A tryptophan sits in a loop of the acyl-CoA thioesterase II domain-containing protein from bacteria, offering a binder its broad aromatic ring. Two more tryptophans and several charged side chains share the site.

Target sequence: MLYILQLLSKEADMGAQIDDFCSLMELEGHGPDVYVGLSPDYPWGRVYGGQVVAQALRAAASTVEEERRVHSLHAYFIRGGTSDEPIRYEVDRLRNGRSFTTRRVVARQSDGAILNLSCSFQKDEEQVDIQESSLPDDAGNPDDYESENWAPLLERRPTNSNWSSSSGRAATWLKVHGPIPDDPILQACALAFASDDVPTEAVSTSHPKMTEVRDGWSGYADLFIGASLDHAIWFHRSARADEWQFHDFRSHGLNGGRGLSTGEIFTSDGLHVATVAQEALLRERTR

The starting design was a 91-residue, three-helix minibinder: GVREKAKAFFVRLEEEVRELLKEAEKYPGSEELKKELEEFLEYIKKAYEKLESMSDEEEFDFDVQNYGKELQMKLQKLKRKLKKLLKKAKK

Backbone model:
Amino acid sequence: MLYILQLLSKEADMGAQIDDFCSLMELEGHGPDVYVGLSPDYPWGRVYGGQVVAQALRAAASTVEEERRVHSLHAYFIRGGTSDEPIRYEVDRLRNGRSFTTRRVVARQSDGAILNLSCSFQKDEEQVDIQESSLPDDAGNPDDYESENWAPLLERRPTNSNWSSSSGRAATWLKVHGPIPDDPILQACALAFASDDVPTEAVSTSHPKMTEVRDGWSGYADLFIGASLDHAIWFHRSARADEWQFHDFRSHGLNGGRGLSTGEIFTSDGLHVATVAQEALLRERTR
Amino acid sequence: GVREKAKAFFVRLEEEVRELLKEAEKYPGSEELKKELEEFLEYIKKAYEKLESMSDEEEFDFDVQNYGKELQMKLQKLKRKLKKLLKKAKK
């Protein structure tokens, strides 16, 4: 009984070395505008793309005045990262403007670049705030859904229960394990971390052969090779990513083994926090 | 290396599933869960055979990531089902 309870209690423990999000965001300075980050122990040895987006943003923010807020980022996933090596983030100070600051980051490991990212920061400005998008009526309550976690530091509760439909939609309540300080850049990094979890699911649900995927995720990898190719985030409003946020993504079709999805991210009380776009590889296996 | 870490992941995964099977066998009402665990074990073996047969490093990298995420999510789901079964048995 005790041994089995210990075995069952490990369901959320994916990494032993880094066990909170703040530690993940603690990058070591290695000269001017160069930062080094570590990875939690991913059992299969490859780094989650959302981690690299979040750490790259954290590195860029270390070169920016504290008062400026990230309003957008655009990244390409170049090569899969390995969790066995530190990741080197090289920041290029493209511009320090009066209202906007622009940075470019290249993430590298021994085999070459794994990501490049451009981001823009804005000085706070008082203007009218208008929200056009609403939390979908079918979002429900996170407590009504089961957890389907796969990554360290991230809890996910999908609301899209039918993987067999060609819906082109994936919607998930996501929460980064907290507590995370009430620090705007840490909260933005946490949102960026979570934002890579859902887009490829939305693309996958567009494919007619998704009706062959067995209960849960079983059988997906037999049918498809899938991977995120790029990632864009527009940050609209501040919110806590260590509280539940609803990620609602829709596919815009498939072409040439790729699918674009766009999504909106909301707090549980309906605040539109961010908008995301991502193209994914979705290659059907020939055998 | 990466292939060694992937092998270790699959070995550990098979061991965990076999332990869950052994525990599930102790309780009435476990037949559906036992069937799921047996099917999952067979799927894990097939997935490892595909990965082990790959010579292309880039193709291997894509597949290890896809299988890793899928298998880990399924394992966690099955652990939760057993946890629910154990709770009912304590009543």

Every structure here, and every gain, loss or neutral effect, was computed rather than measured.

In the starting model, the binder's first helix lay against the target loop carrying that tryptophan, Trp44. Its third helix supplied most of the interface, reaching the target's Arg46, Trp150, Trp217 and Ile225.

## Variant 1: N66Q/E70A

N66Q/E70A was predicted to be harmless, with no gain, so the starting design remained the current lead. In helix 3, Gln66 reached further than asparagine and hydrogen-bonded to the target backbone at Phe224 and Gly226. Binder Ala70, however, gave up glutamate's backbone bonds to target residues Gly219 through Ala221. The two effects may have cancelled.

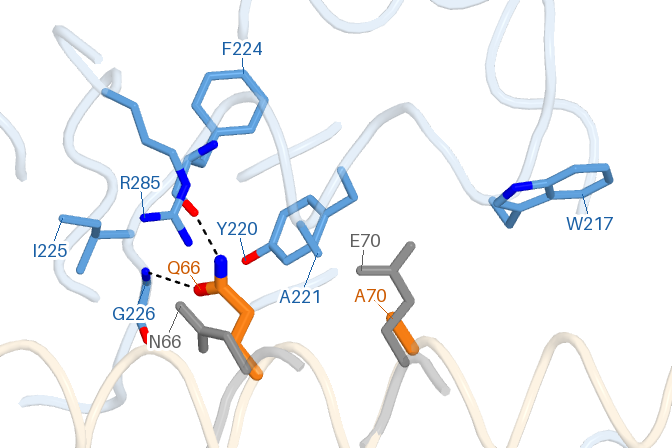
N66Q/E70A near target Tyr220, Ala221, Phe224 and Gly226, with old side chains gray, new ones orange and target residues blue. These views use one predicted model apiece and draw its polar contacts as dashes; the discussion ignores those that don't recur across predictions.

## Variant 2: D61S/K79R

Predicted to be helpful, D61S/K79R became the current lead. Binder Ser61 replaced a salt bridge to target Arg46 with a hydrogen bond. Further along helix 3, Arg79 lost lysine's contacts with target Leu7 and Leu8, while binder Gln76 gained a bond to the backbone of target Asn149. These exchanges did not clearly explain the improvement.

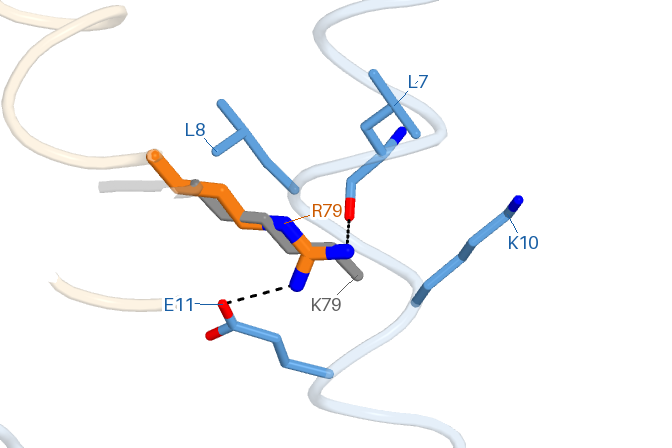
K79R beside target Leu7 and Leu8.

## Variant 3: F9Y/M73A

The prediction for F9Y/M73A was harmful, and the pair was dropped. In helix 1, Tyr9 kept phenylalanine's contact with target Pro43 but lost Trp44. Shortening binder Met73 removed its contacts with target Glu148 and Trp150, and the binder shifted, bringing the alanine against target Trp163. Either lost tryptophan contact could have mattered.

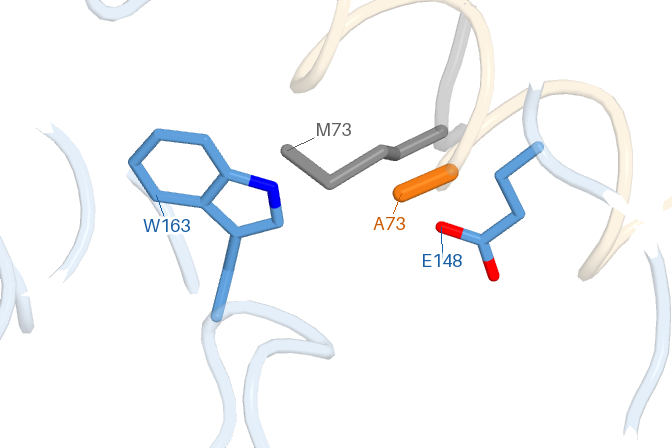
M73A near target Glu148 and Trp163, with the old binder laid onto the new pose.

## Variant 4: F62I/N66Q

F62I/N66Q came out as harmless in the prediction and was not kept. Binder Ile62 rested on target Ile225, whereas phenylalanine had met Arg46 and Ala227. Binder Gln66 again bonded to the target backbone at Phe224 and Gly226, but asparagine already reached Gly226, perhaps leaving little to gain.

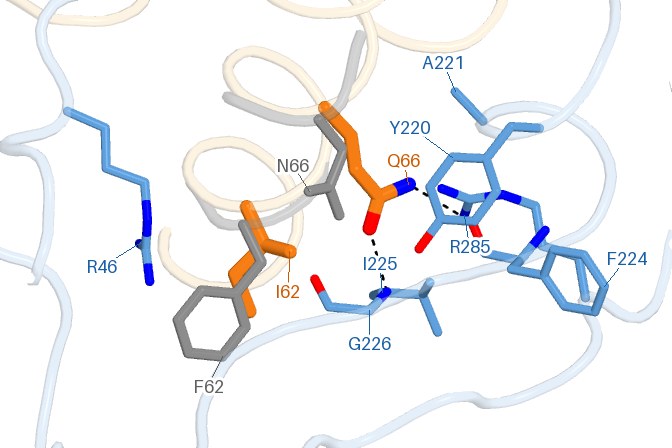
F62I/N66Q among target Arg46, Phe224, Ile225 and Gly226.

## Variant 5: R12F/D63S

R12F/D63S was predicted to be helpful, and both mutations joined the current lead. Binder Ser63 hydrogen-bonded to target Arg285 in place of aspartate's salt bridge, and binder Glu59 took over the charge pairing. That arrangement may have suited the arginine better. Position 12 in helix 1 had no stable target contact before or after, though an indirect contribution remained possible.

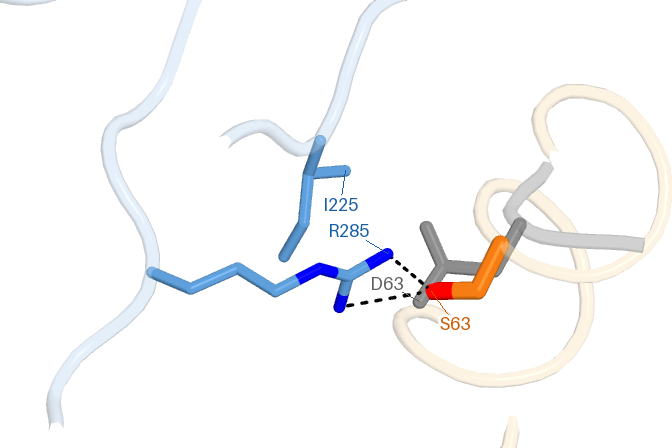
D63S beside target Ile225 and Arg285.

## Variant 6: K50N/R79K

With K50N/R79K, the predicted effect was harmless and the current lead stood. In helix 2, Asn50 only grazed target Asp222, where lysine had formed a salt bridge, suggesting that this bridge was dispensable. Neither arginine nor lysine at binder position 79 held on to the target.

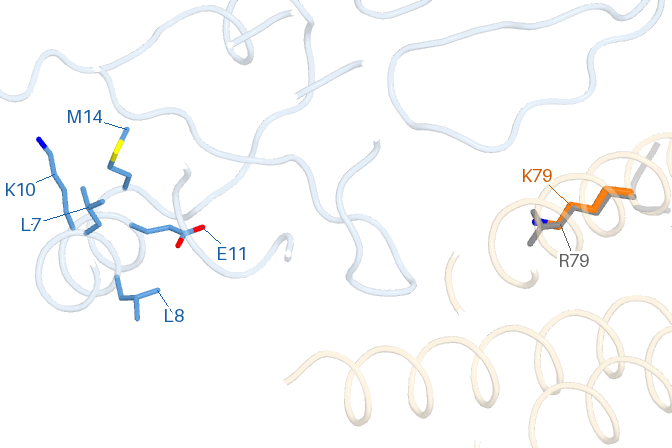
R79K near target Leu7, Leu8 and Glu11.

## Variant 7: E70A/K87E

E70A/K87E, predicted to be helpful, was carried forward. Binder Ala70 surrendered glutamate's backbone bonds to target Tyr220 and Ala221 and settled against Trp217, whose ring plausibly suited a small nonpolar neighbor. Helix 2 also gained polar contacts with target Arg214, Ser218 and Asp222.

Binder position 87 made no lasting contact either way, but its charge reversal offset the charge lost at 70. Since E70A had brought no gain alongside N66Q, alanine could not take sole credit.

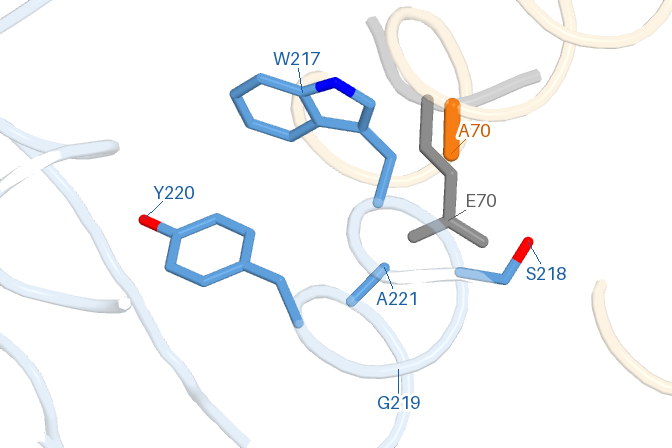
E70A beside target Trp217, Tyr220 and Ala221.

## Variant 8: Y67F/Q76F

Y67F/Q76F was predicted to be harmless but did not displace the current lead. Without its hydroxyl, binder residue 67 lost a hydrogen bond to target Asp222 while keeping its ring contacts. Binder Phe76 lay along target Ser147 through Asn149 instead of bonding to the backbone. Added nonpolar contact may have balanced the lost polar bonds.

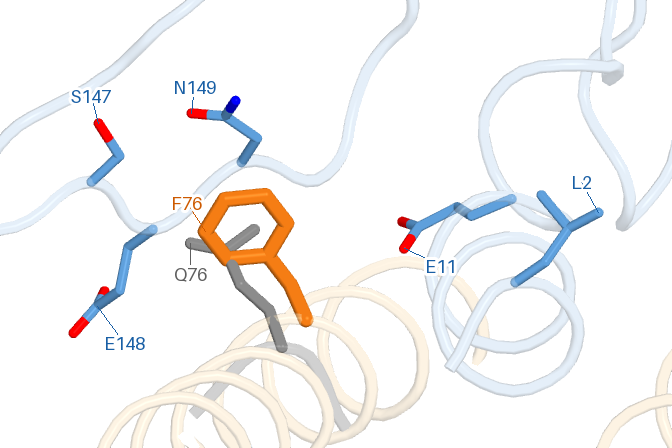
Q76F alongside target Ser147, Glu148 and Asn149.

## Variant 9: Q72M/M73A

Q72M/M73A was set aside as harmful in the prediction. Binder Met72 only brushed target Trp44, on which glutamine had rested. Binder Ala73 could not span target Glu148, Trp150 and Trp217 as methionine had. The binder moved again, suggesting that bulk at position 73 helped seat helix 3.

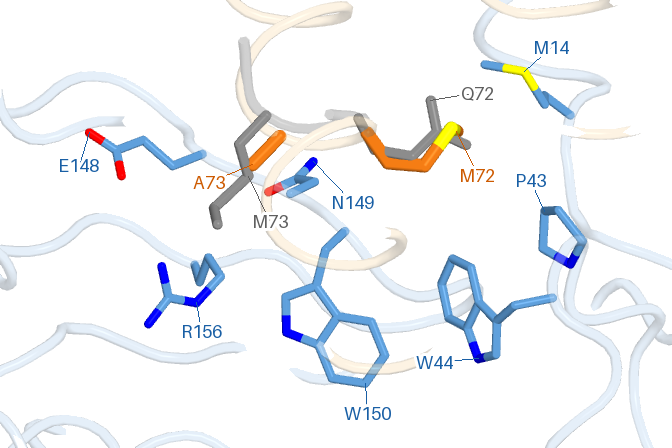
Q72M/M73A near target Trp44, Glu148 and Trp150.

## Variant 10: V2Q/G68E

V2Q/G68E was predicted to be very harmful and was discarded. Binder Gln2 exchanged valine's contact with target Arg46 for a bond to the Trp44 backbone. Binder Glu68 put a charged side chain against Trp44, which glycine had scarcely touched. Helix 1 lost contacts with target Pro43, Trp44 and Gly45, possibly because the added bulk crowded this loop.

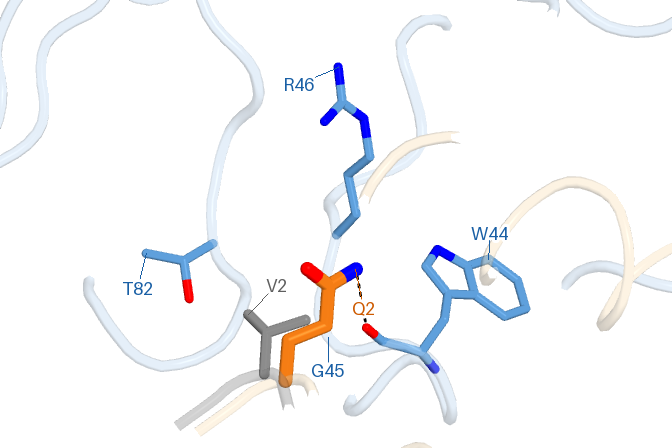
V2Q beside target Trp44, Gly45 and Arg46.

## Variant 11: A70K/R80H

A harmful predicted effect ruled out A70K/R80H. Binder Lys70 leaned on target Tyr220 rather than Trp217. Binder His80 made only a hydrogen bond to target Glu146, where arginine had formed a salt bridge and also reached the Ser147 backbone. Histidine, shorter and mostly uncharged, may have been a poor substitute beside this acidic loop.

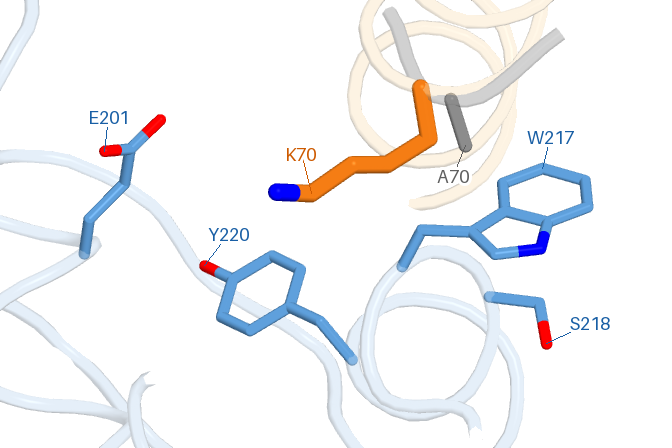
A70K near target Trp217 and Tyr220.

## Variant 12: N66L/G68M

Predicted to be severely harmful, N66L/G68M went no further. Binder Leu66 still touched target Tyr220 and Ala221, but its hydrocarbon side chain could not bond to the Gly226 backbone. Binder Met68 pressed against target Pro43 and Trp44 as helix 1 lost contacts with that loop. Both crowding and the missing bond could have contributed.

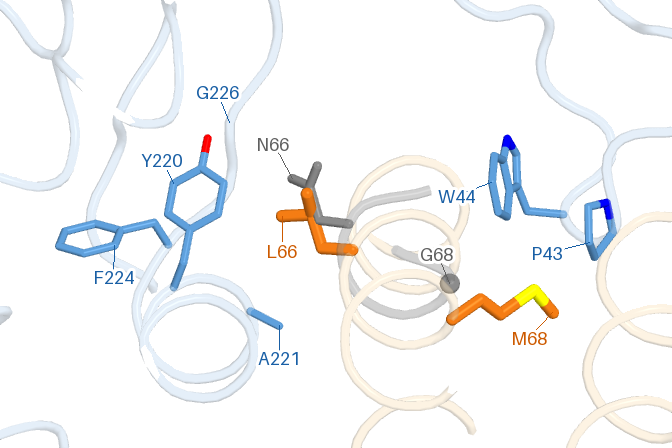
N66L/G68M with target Pro43, Trp44, Tyr220 and Gly226.

## Variant 13: F62V/M73S

F62V/M73S was predicted to be harmful, leaving the current lead in place. Binder Val62 kept target Ile225 and met Arg46, but no longer reached Ala227 or Leu281. The binder's small, polar Ser73 lost target Trp150 and Trp217. The pose shifted, probably because two hydrophobic contact patches shrank at once.

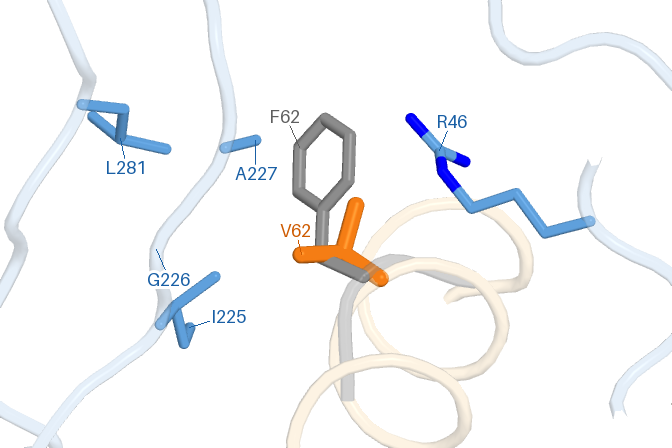
F62V near target Ile225, Ala227 and Leu281.

## Variant 14: V2Y/V64K

For V2Y/V64K, the prediction was strongly harmful, and neither mutation was retained. Binder Tyr2 hydrogen-bonded to target Arg46 and touched Thr82. Binder Lys64 reached target Ala227, whereas valine had only skimmed Trp44 and Arg46. The binder shifted and lost salt bridges to target Asp41 and Arg214. A long, positive side chain may have fitted poorly near Arg46.

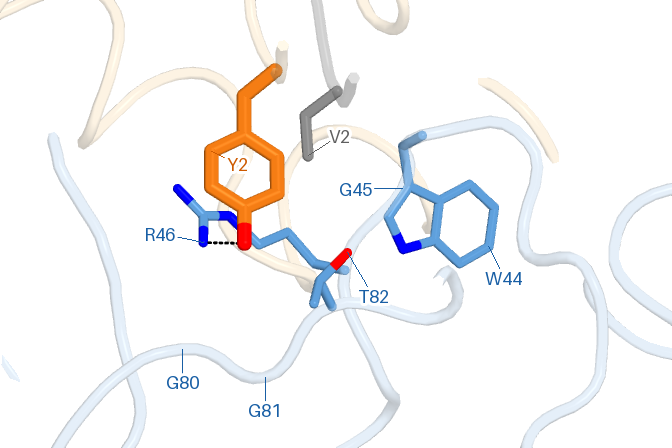
V2Y beside target Arg46 and Thr82.

## Variant 15: S61Y/M73V

S61Y/M73V was predicted to be harmless, and the current lead stayed. Binder Tyr61 bonded to target Arg46 through its own backbone and added contacts with target Gly80 and Gly81. Binder Val73 lost target Trp150 but kept Glu148 and Trp217. Valine may have preserved enough nonpolar bulk where alanine and serine had not, or the tyrosine may have compensated.

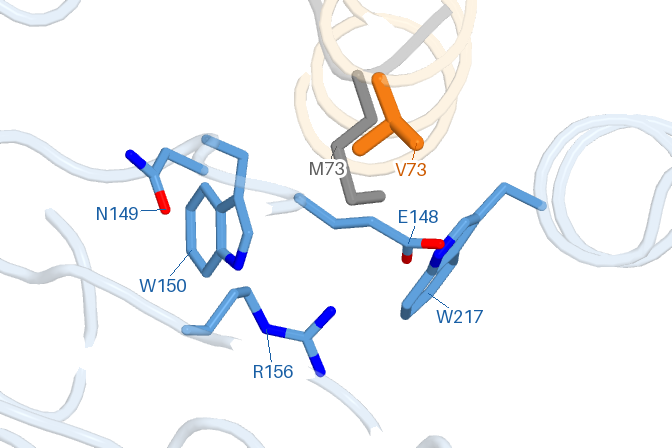
M73V among target Glu148, Trp150 and Trp217.

## Variant 16: E16D/G68L

E16D/G68L was rejected, its predicted effect very harmful. Neither acid at binder position 16 engaged the target steadily. Binder Leu68 sat against target Trp44, and helix 1 lost contacts with target Pro43, Gly45 and Arg46. Although never tested alone, charged and hydrophobic replacements for Gly68 all accompanied large setbacks, pointing to size as the likely problem.

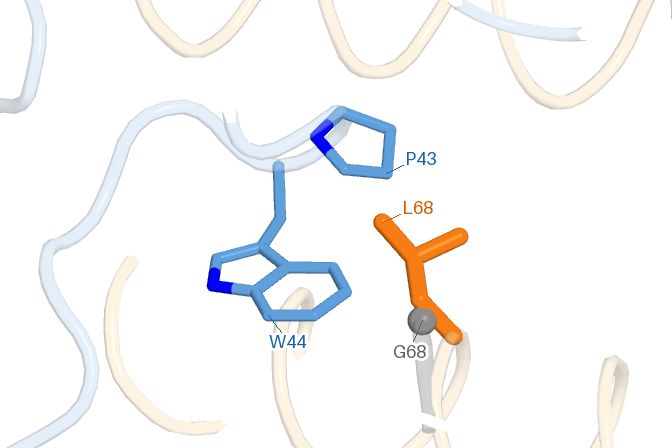
G68L beside target Pro43 and Trp44.

## What the target wants

The best design was variant 7, carrying R12F/D61S/D63S/E70A/K79R/K87E. It was predicted to be far better than the start, with a confidently modelled interface.

Final sequence: GVREKAKAFFVFLEEEVRELLKEAEKYPGSEELKKELEEFLEYIKKAYEKLESMSDEEEFSFSVQNYGKALQMKLQKLRRKLKKLLEKAKK

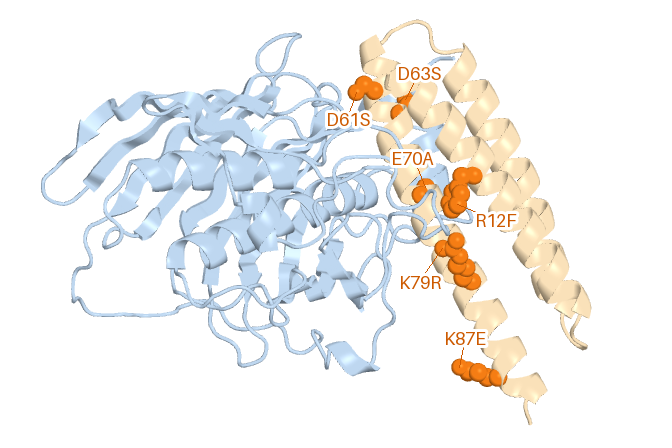
The final complex, with the target pale blue, the binder pale orange and side chains that differ from the start as orange spheres.

Because mutations came in pairs, preferences at single positions remained inferences. The predictions favored hydrophobic anchors on binder helix 3: Phe62 against target Ile225, Ala227 and Leu281, and Met73 against target Trp150 and Trp217. Isoleucine at 62 and valine at 73 were tolerated.

Around those anchors, they favored binder serines at 61 and 63 facing the target's arginines, an amide at 66 for the target backbone, alanine at 70 beside target Trp217, and arginine at 80 for target Glu146.

They disfavored alanine or serine at binder position 73 and, less certainly, lysine at 64 or 70. Above all, they favored keeping binder Gly68, apparently leaving room for the target's Trp44 loop to rest against helix 1.